Engineer: The target is a UPF0175 family protein from a Chloroflexota bacterium: MTTDEVVLEVRLPRELALAMQTAGLEETALPDEMRKALAISLFRRGLFSIGKAAELAGVPLAEFMELLVENRVPVAEYSPEEVERDAATIERAER

The starting antibody Fv, numbered sequentially along each chain (H: heavy, L: light; target residues unprefixed): VH: QVQLQQPGAELVKPGTSMKLSCKASGYNFTNGFMHWVKQRPGQGLEWIGMILIIFDVIKYNENFKSKATLTVDKSSSTAYMQFSSLTSEDSAVYYCVRKPLGSSVDVAGREYWGQGTTLTVSS VL: DIVLTQSPASLAVSLGQRATISCRASESVYDDGDSYMHWYQQKPGQPPKLLIFRASNLNSGIPVRFSGSGSRTDFTLTINPVEADDVATYYCHQSNESPRTFGSGTKLEIK

Predicted starting complex, target first:
Amino acid sequence: MTTDEVVLEVRLPRELALAMQTAGLEETALPDEMRKALAISLFRRGLFSIGKAAELAGVPLAEFMELLVENRVPVAEYSPEEVERDAATIERAER
Amino acid sequence: QVQLQQPGAELVKPGTSMKLSCKASGYNFTNGFMHWVKQRPGQGLEWIGMILIIFDVIKYNENFKSKATLTVDKSSSTAYMQFSSLTSEDSAVYYCVRKPLGSSVDVAGREYWGQGTTLTVSS
Amino acid sequence: DIVLTQSPASLAVSLGQRATISCRASESVYDDGDSYMHWYQQKPGQPPKLLIFRASNLNSGIPVRFSGSGSRTDFTLTINPVEADDVATYYCHQSNESPRTFGSGTKLEIK
Repeated sequence: MTTDEVVLEVRLPRELALAMQTAGLEETALPDEMRKALAISLFRRGLFSIGKAAELAGVPLAEFMELLVENRVPVAEYSPEEVERDAATIERAER
Repeated sequence: QVQLQQPGAELVKPGTSMKLSCKASGYNFTNGFMHWVKQRPGQGLEWIGMILIIFDVIKYNENFKSKATLTVDKSSSTAYMQFSSLTSEDSAVYYCVRKPLGSSVDVAGREYWGQGTTLTVSS
Repeated sequence: DIVLTQSPASLAVSLGQRATISCRASESVYDDGDSYMHWYQQKPGQPPKLLIFRASNLNSGIPVRFSGSGSRTDFTLTINPVEADDVATYYCHQSNESPRTFGSGTKLEIK
């Protein structure tokens, strides 16, 4: 059976991994945090729609929008074209 | 804590333009939607439109699209509704309403209403 | 536009009794497991206050004597037992489609 997933191996220097744990990022939570960070970056760069970015982050759209607010994603980077692309998705999340 | 401050009353002449304000405090202004609702005496509530504040994404009720313009000023945490050319039909109480981004049961009920501005359009 | 028809337009209920208010939508407000029908209470000189969201979820701080039921097009707000503080106008509201719409209201009085 083929899977619909790609597995990526990420190697971190031990000292940096300990520093991240000291900062409150437990190793078991790290994959989810990395997906969220990547999703925000791809959305900010205009590479992913808001719906696709939420899917990558592994969270409902409403939660992903809260992540964008928390990470102070600037409105100037969300172009009128990107707004039009995402308008129906955003409207559905408000219900 | 969370407050949406609106002027209590405004008296204006027909044919003028005016901007109603809604100043938010006690929460992160960009976290949510701002809605506007009209209520005329003896008549129900009418939804005017909404704005997703972080991205300025606006949806209007088509009946108000030529009458009202929704904007926000993020630096002052203030939402605005501007009227084009007021008539006596615009006399009403206008509410701003903050609705959250989240849809879970812990979040979805966290909506806040301003006290409303009573707009009177009279010659 | 989804038209919301409330009944009755007014009712008088004795203290301690049950009040039942119905709302019928001209089109289904159901999507993906939820009915996007909400109930508000409004007293004179105050903004509406959210009682029930998505048909049956009691909002924080609202007494358990308020409850909502229904699905798709037919919805009910129940107040049991009715107390003096419940004198108000009650509105249903749908958010499934734009424009968002409200019912015409039901005025509750104490007999």

Analyst: All structures and binding effects here come from computation, not measurement.

Engineer: Is H:N31→T harmful or helpful?

Analyst: Helpful, the predictions say, so it becomes the template. The starting design has no reliable placement, whereas this CDR-H1 threonine rests against the target's helical M65 and E66. Its methyl group may suit the methionine.

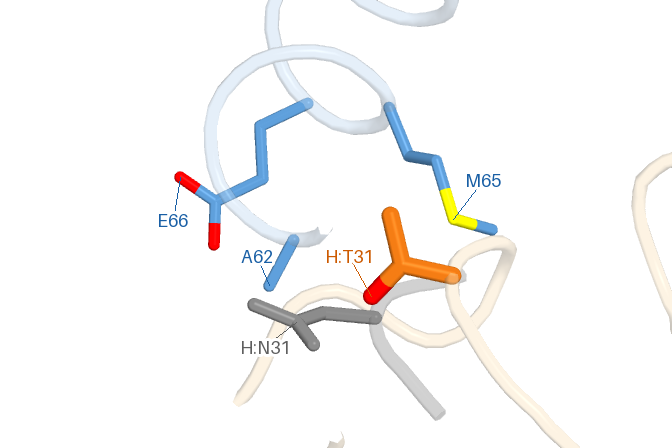
H:N31→T near A62, M65 and E66, with the old side chain gray (overlaid on the new pose), the new orange and the target blue. In every panel, a dashed line is a polar contact in that particular model; only those that persist from model to model count as bonds in the text.

Engineer: Is the L:H38→R variant a poorer binder than the template?

Analyst: No, a predicted equivalent, so the template stands. The CDR-L1 histidine grazes the target's terminal R95; arginine hydrogen-bonds to that residue's backbone, without evident benefit.

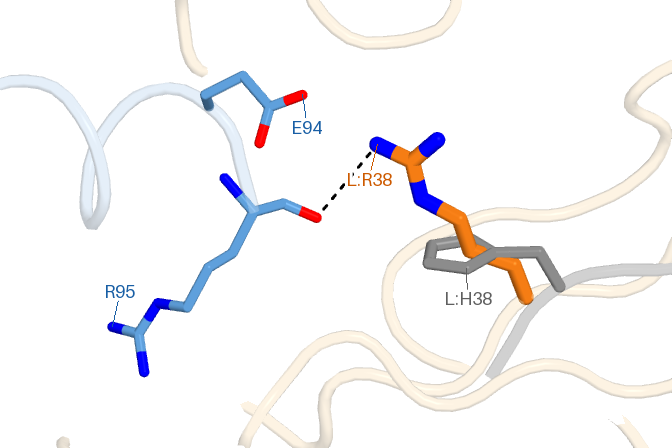
L:H38→R near E94 and R95.

Engineer: Would switching to H:H35→F/H:F55→W improve our hit?

Analyst: No, a predicted setback, with no dependable pose. In the template, H:H35 in CDR-H1 hydrogen-bonds to E94, and H:F55 in CDR-H2 nestles among V75, Y78, V83, D86 and I90. Phenylalanine cannot make that bond and tryptophan may be too bulky; either could be responsible.

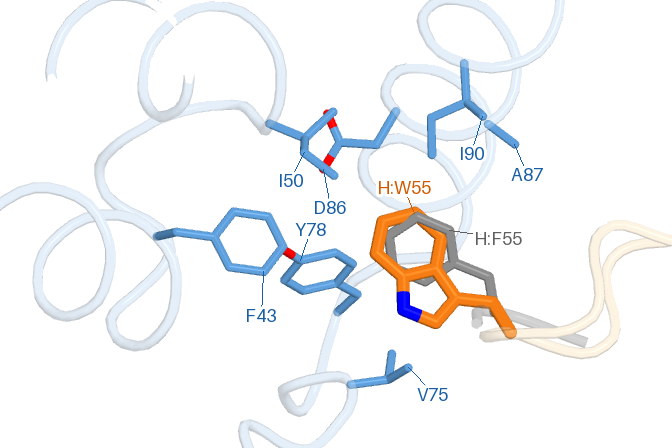
H:F55→W amid F43, I50, V75, Y78 and I90.

Engineer: How does H:T31→Y/H:H35→K affect the thermodynamic favourability of binding?

Analyst: Computed favourability goes down, and the placement becomes uncertain. Tyrosine might crowd M65 and E66, where threonine fits, or lysine might reproduce the histidine's bond to E94 poorly.

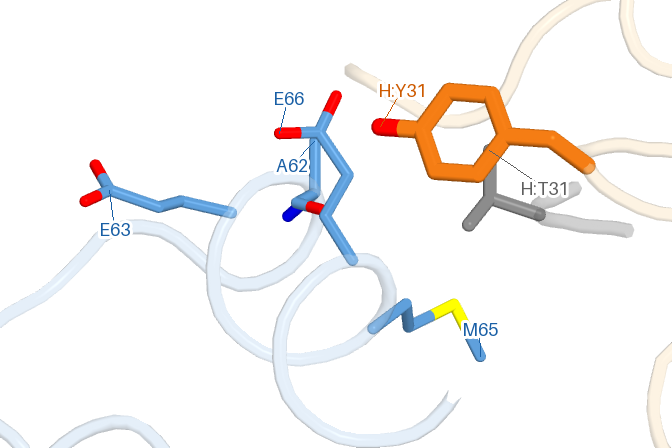
H:T31→Y near A62, M65 and E66.

Engineer: Is L:S98→I a gain-of-affinity edit?

Analyst: No, predicted affinity is essentially unchanged. Either residue at this CDR-L3 position only brushes E91. Nearby, H:K59 shifts its salt bridge from E91 to E84 while L:R100 picks up E91, apparently an even exchange.

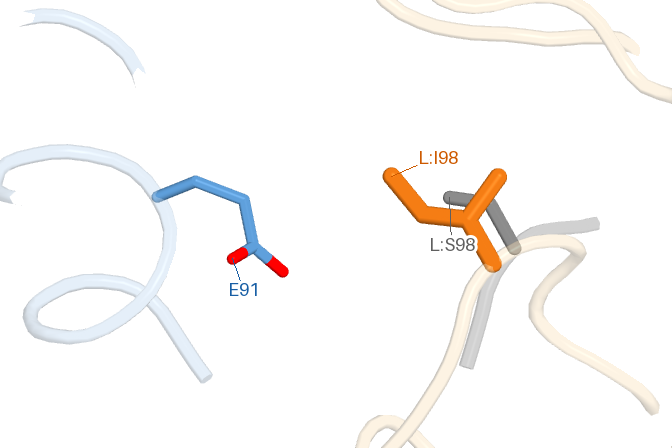
L:S98→I beside E91.

Engineer: Should I expect H:K59→R/H:S103→D to boost binding?

Analyst: Yes, a boost is predicted, and both edits enter the template. In CDR-H2, lysine pairs with E91, whereas arginine's broad charged tip bridges both E84 and E91. That is a plausible cause, since H:103 in CDR-H3 makes no lasting contact either way, but neither edit is isolated.

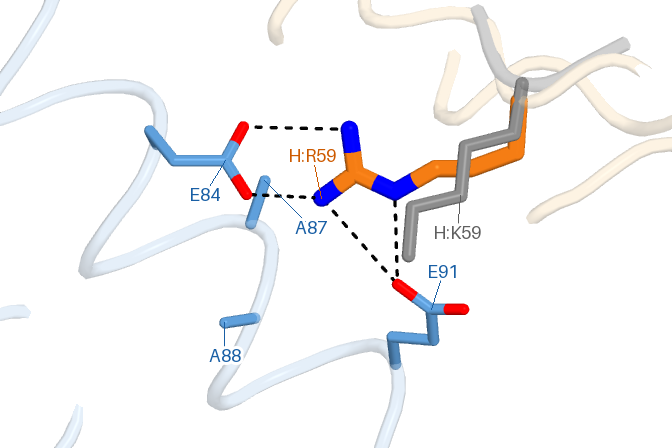
H:K59→R near E84, A87 and E91.

Engineer: Does H:L52→K/H:R59→G hurt or help?

Analyst: It hurts badly in the predictions, leaving no trustworthy pose. Lysine brings charge where the CDR-H2 leucine covers nonpolar A87 and I90, and glycine removes the bridges to E84 and E91. Both changes could be costly.

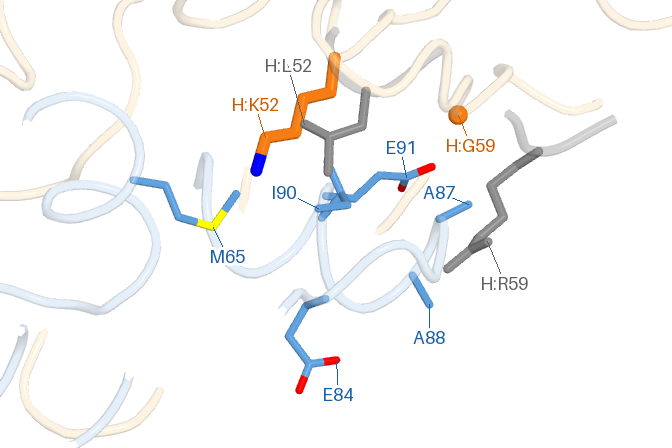
H:L52→K/H:R59→G near E84, A87, I90 and E91.

Engineer: Does the L:D31→S variant bind more poorly than the template?

Analyst: No, it is modelled as equivalent. The CDR-L1 aspartate forms salt bridges with R92 and R95; serine offers just a hydrogen bond to R95. Neighbouring L:D32 takes over the bridges, which probably compensates.

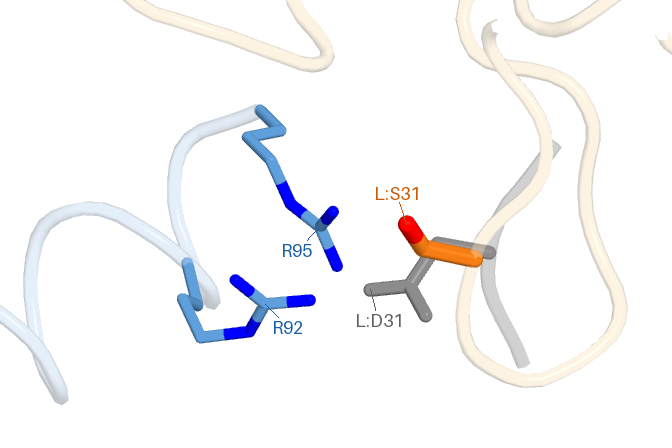
L:D31→S near R92 and R95.

Engineer: Would adopting L:Y36→F improve our hit?

Analyst: No, it's a predicted lateral change. This CDR-L1 ring still lies against R95 but loses its hydrogen bond, suggesting that the hydroxyl is dispensable.

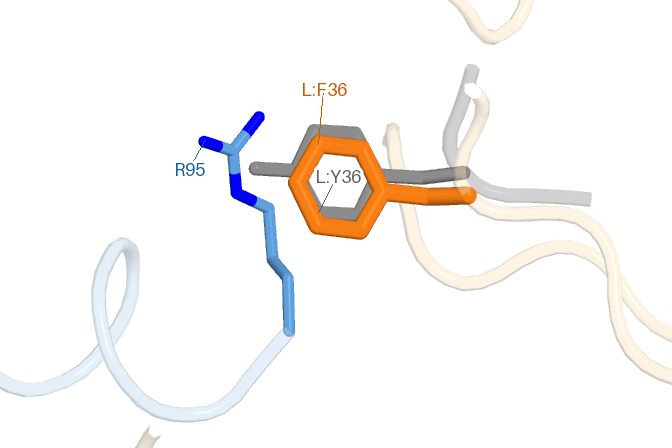
L:Y36→F beside R95.

Engineer: What does H:F55→L/H:K99→R do to the favourability of binding?

Analyst: As computed, very little. Leucine touches D86 and A87, giving up phenylalanine's contacts with F43, I50, V75, V83 and I90. In CDR-H3, arginine keeps lysine's contacts with E94 and the R95 backbone and adds a salt bridge to E94. A gain may offset a loss.

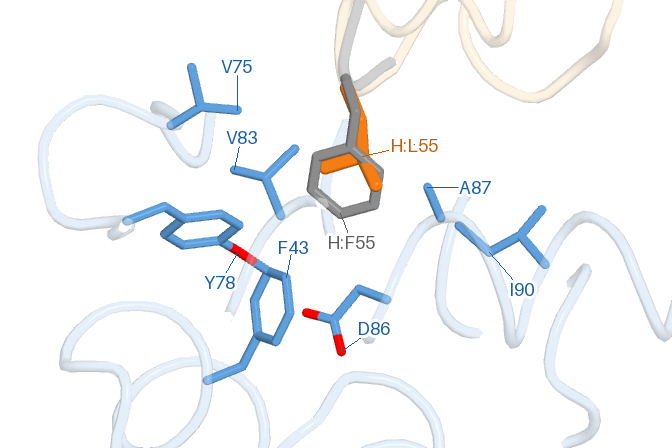
H:F55→L amid F43, V75, D86, A87 and I90.

Engineer: Does H:V57→T/H:R59→K gain affinity?

Analyst: No, predicted affinity drops sharply, and no reliable pose emerges. Threonine adds polarity where the CDR-H2 valine meets A87, and lysine may span E84 and E91 less well. Yet an earlier template accommodates that lysine, so the size of the drop is unexplained.

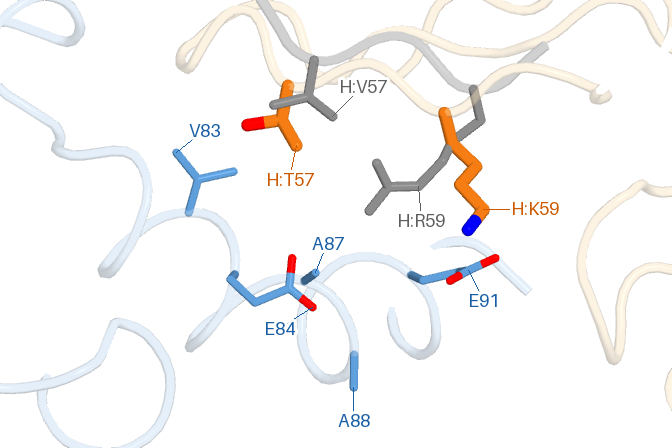
H:V57→T/H:R59→K near E84, A87 and E91.

Engineer: Is H:M50→Y likely to boost binding?

Analyst: Yes, a boost is expected, and this becomes the template. Methionine in CDR-H2 simply leans on E91; tyrosine keeps that contact and adds a hydrogen bond, probably satisfying the carboxylate better. H:L101 also gains contact with L61.

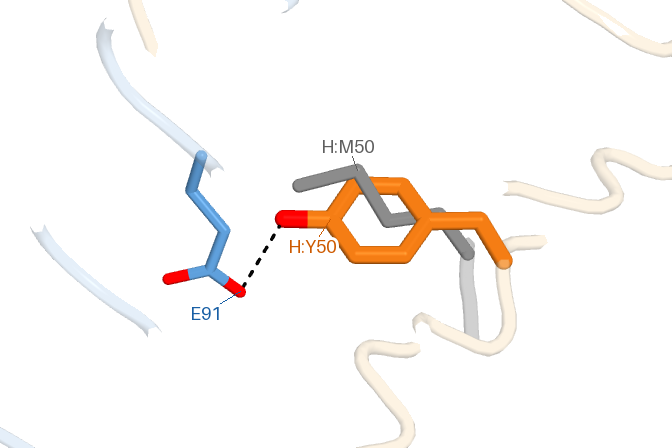
H:M50→Y beside E91.

Engineer: Is H:P100→D/L:H38→R helpful or harmful?

Analyst: Helpful, by prediction, and both are carried forward. Neither proline nor aspartate at H:100 in CDR-H3 holds a target contact, and L:R38 only skims E94 and R95, where histidine skims R95. H:F55 gains Y78, but the contacts don't really explain the improvement. L:H38→R alone is neutral in an earlier template, hinting at the aspartate or the combination.

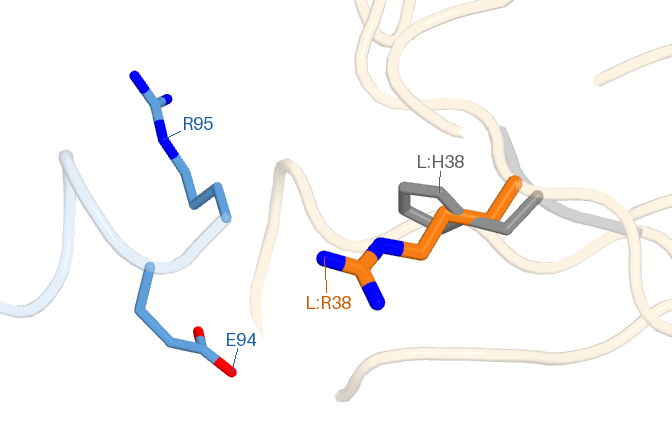
L:H38→R near E94 and R95.

Engineer: Is the H:V57→T/H:R110→E variant a poorer binder?

Analyst: No, a predicted equivalent, so the template stays. Threonine covers A87 as valine does, H:110 in CDR-H3 makes no sustained contact with either charge, and H:F55 trades I50 for A87. Threonine thus seems tolerable here, despite the earlier drop alongside H:R59→K.

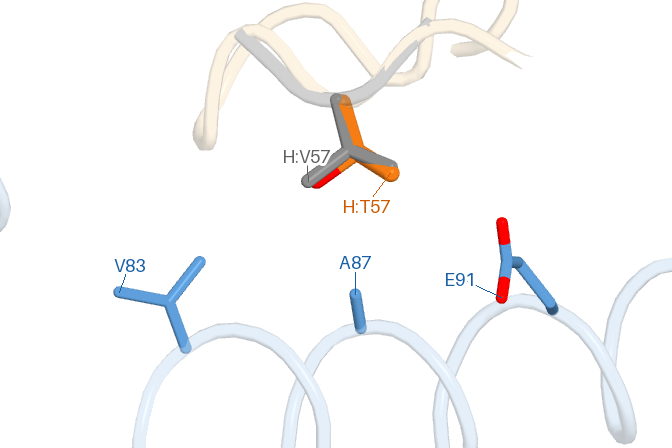
H:V57→T near V83, A87 and E91.

Engineer: Would moving to H:N28→K/H:F33→T improve our hit?

Analyst: No, a large predicted setback. Both sit in CDR-H1. Lysine bridges E66 and E70, where asparagine only grazes E66. Threonine hydrogen-bonds to E94 but gives up the ring's coverage of I90 and E91, and H:K99 loses its E94 salt bridge. The new polar contacts seemingly cannot repay those losses.

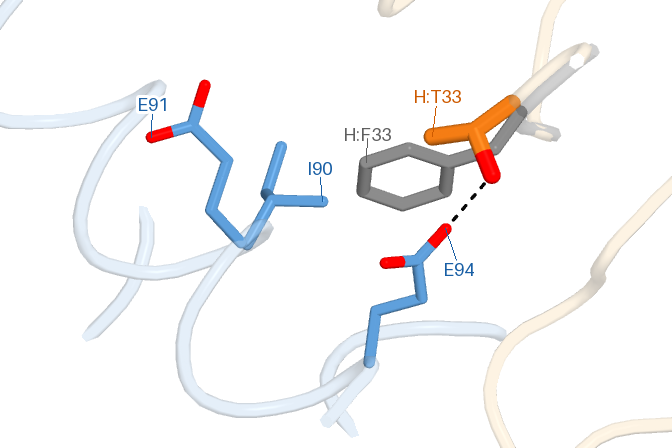
H:F33→T near I90, E91 and E94.

Engineer: How does binding favourability respond to H:R59→Y/L:N96→D?

Analyst: It goes down in the model. Tyrosine makes no lasting contact, forfeiting arginine's bridges to E84 and E91. In CDR-L3, aspartate turns a hydrogen bond with R95 into a salt bridge, and L:R100 picks up E91, but these apparently fall short.

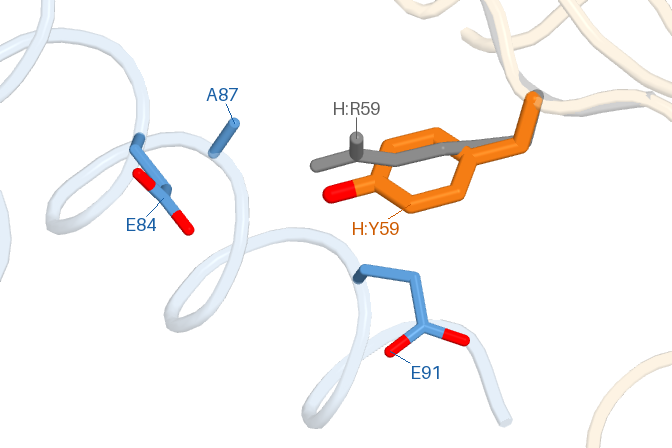
H:R59→Y near E84, A87 and E91.

Engineer: Is H:F33→W/L:R38→Y a gain-of-affinity pair?

Analyst: No, it reduces predicted affinity. Tryptophan keeps I90 and E94 but loses E91, while tyrosine replaces arginine's glancing contacts with a hydrogen bond to the R95 backbone. H:F55 loses Y78 and H:L101 loses I90, so the larger ring may displace its neighbours, though the tyrosine could also contribute.

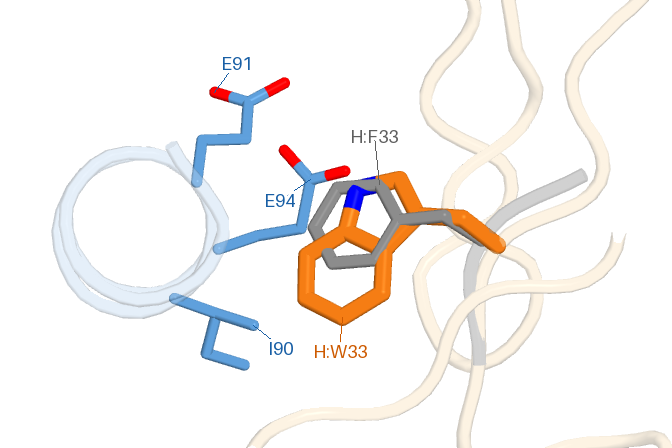
H:F33→W near I90, E91 and E94.

Engineer: Should I expect a boost from H:F55→V/H:R59→H?

Analyst: No, expect a steep decline. Valine just reaches V75, abandoning the rest of phenylalanine's largely hydrophobic pocket. Histidine, shorter than arginine and mostly neutral, loses the salt bridges and merely brushes E91. Both losses probably matter.

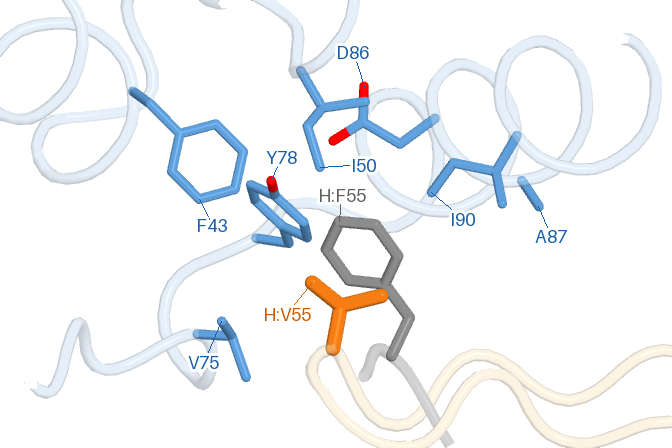
H:F55→V amid F43, I50, V75, Y78 and I90.

Engineer: Which design comes out best overall?

Analyst: The template carrying H:N31→T/H:M50→Y/H:K59→R/H:P100→D/H:S103→D/L:H38→R. It is predicted to bind far better than the start, with moderate confidence in its interface.

Its sequence is: VH: QVQLQQPGAELVKPGTSMKLSCKASGYNFTTGFMHWVKQRPGQGLEWIGYILIIFDVIRYNENFKSKATLTVDKSSSTAYMQFSSLTSEDSAVYYCVRKDLGDSVDVAGREYWGQGTTLTVSS VL: DIVLTQSPASLAVSLGQRATISCRASESVYDDGDSYMRWYQQKPGQPPKLLIFRASNLNSGIPVRFSGSGSRTDFTLTINPVEADDVATYYCHQSNESPRTFGSGTKLEIK

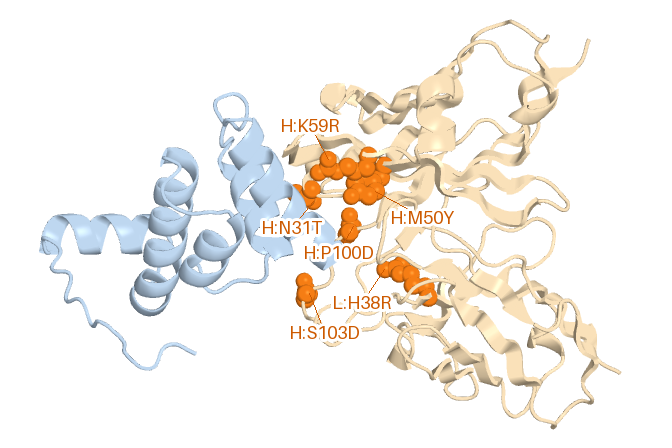
The whole final complex, with the target pale blue, the binder pale orange and side chains differing from the start as orange spheres.

Engineer: What does this target want from a binder?

Analyst: The predictions favour hydrophobic coverage around I90, flanked by partners for the target's glutamates. H:F55 fills the pocket formed with F43, I50, V75 and Y78, while H:F33, H:L52 and H:L101 also cover I90. Compact H:T31 suits M65 and E66.

For the acidic helix, they favour arginine at H:59 to span E84 and E91, tyrosine at H:50 to hydrogen-bond to E91, and H:H35, H:K99 and L:R100 around E94. The light chain's contacts with R95 are more forgiving.

They disfavour replacing H:R59 or H:F33, putting charge at H:52, and valine or tryptophan at H:55, although all those warnings come from paired edits. Extra hydrogen bonds or salt bridges at the edges are not predicted to make up for lost central contacts.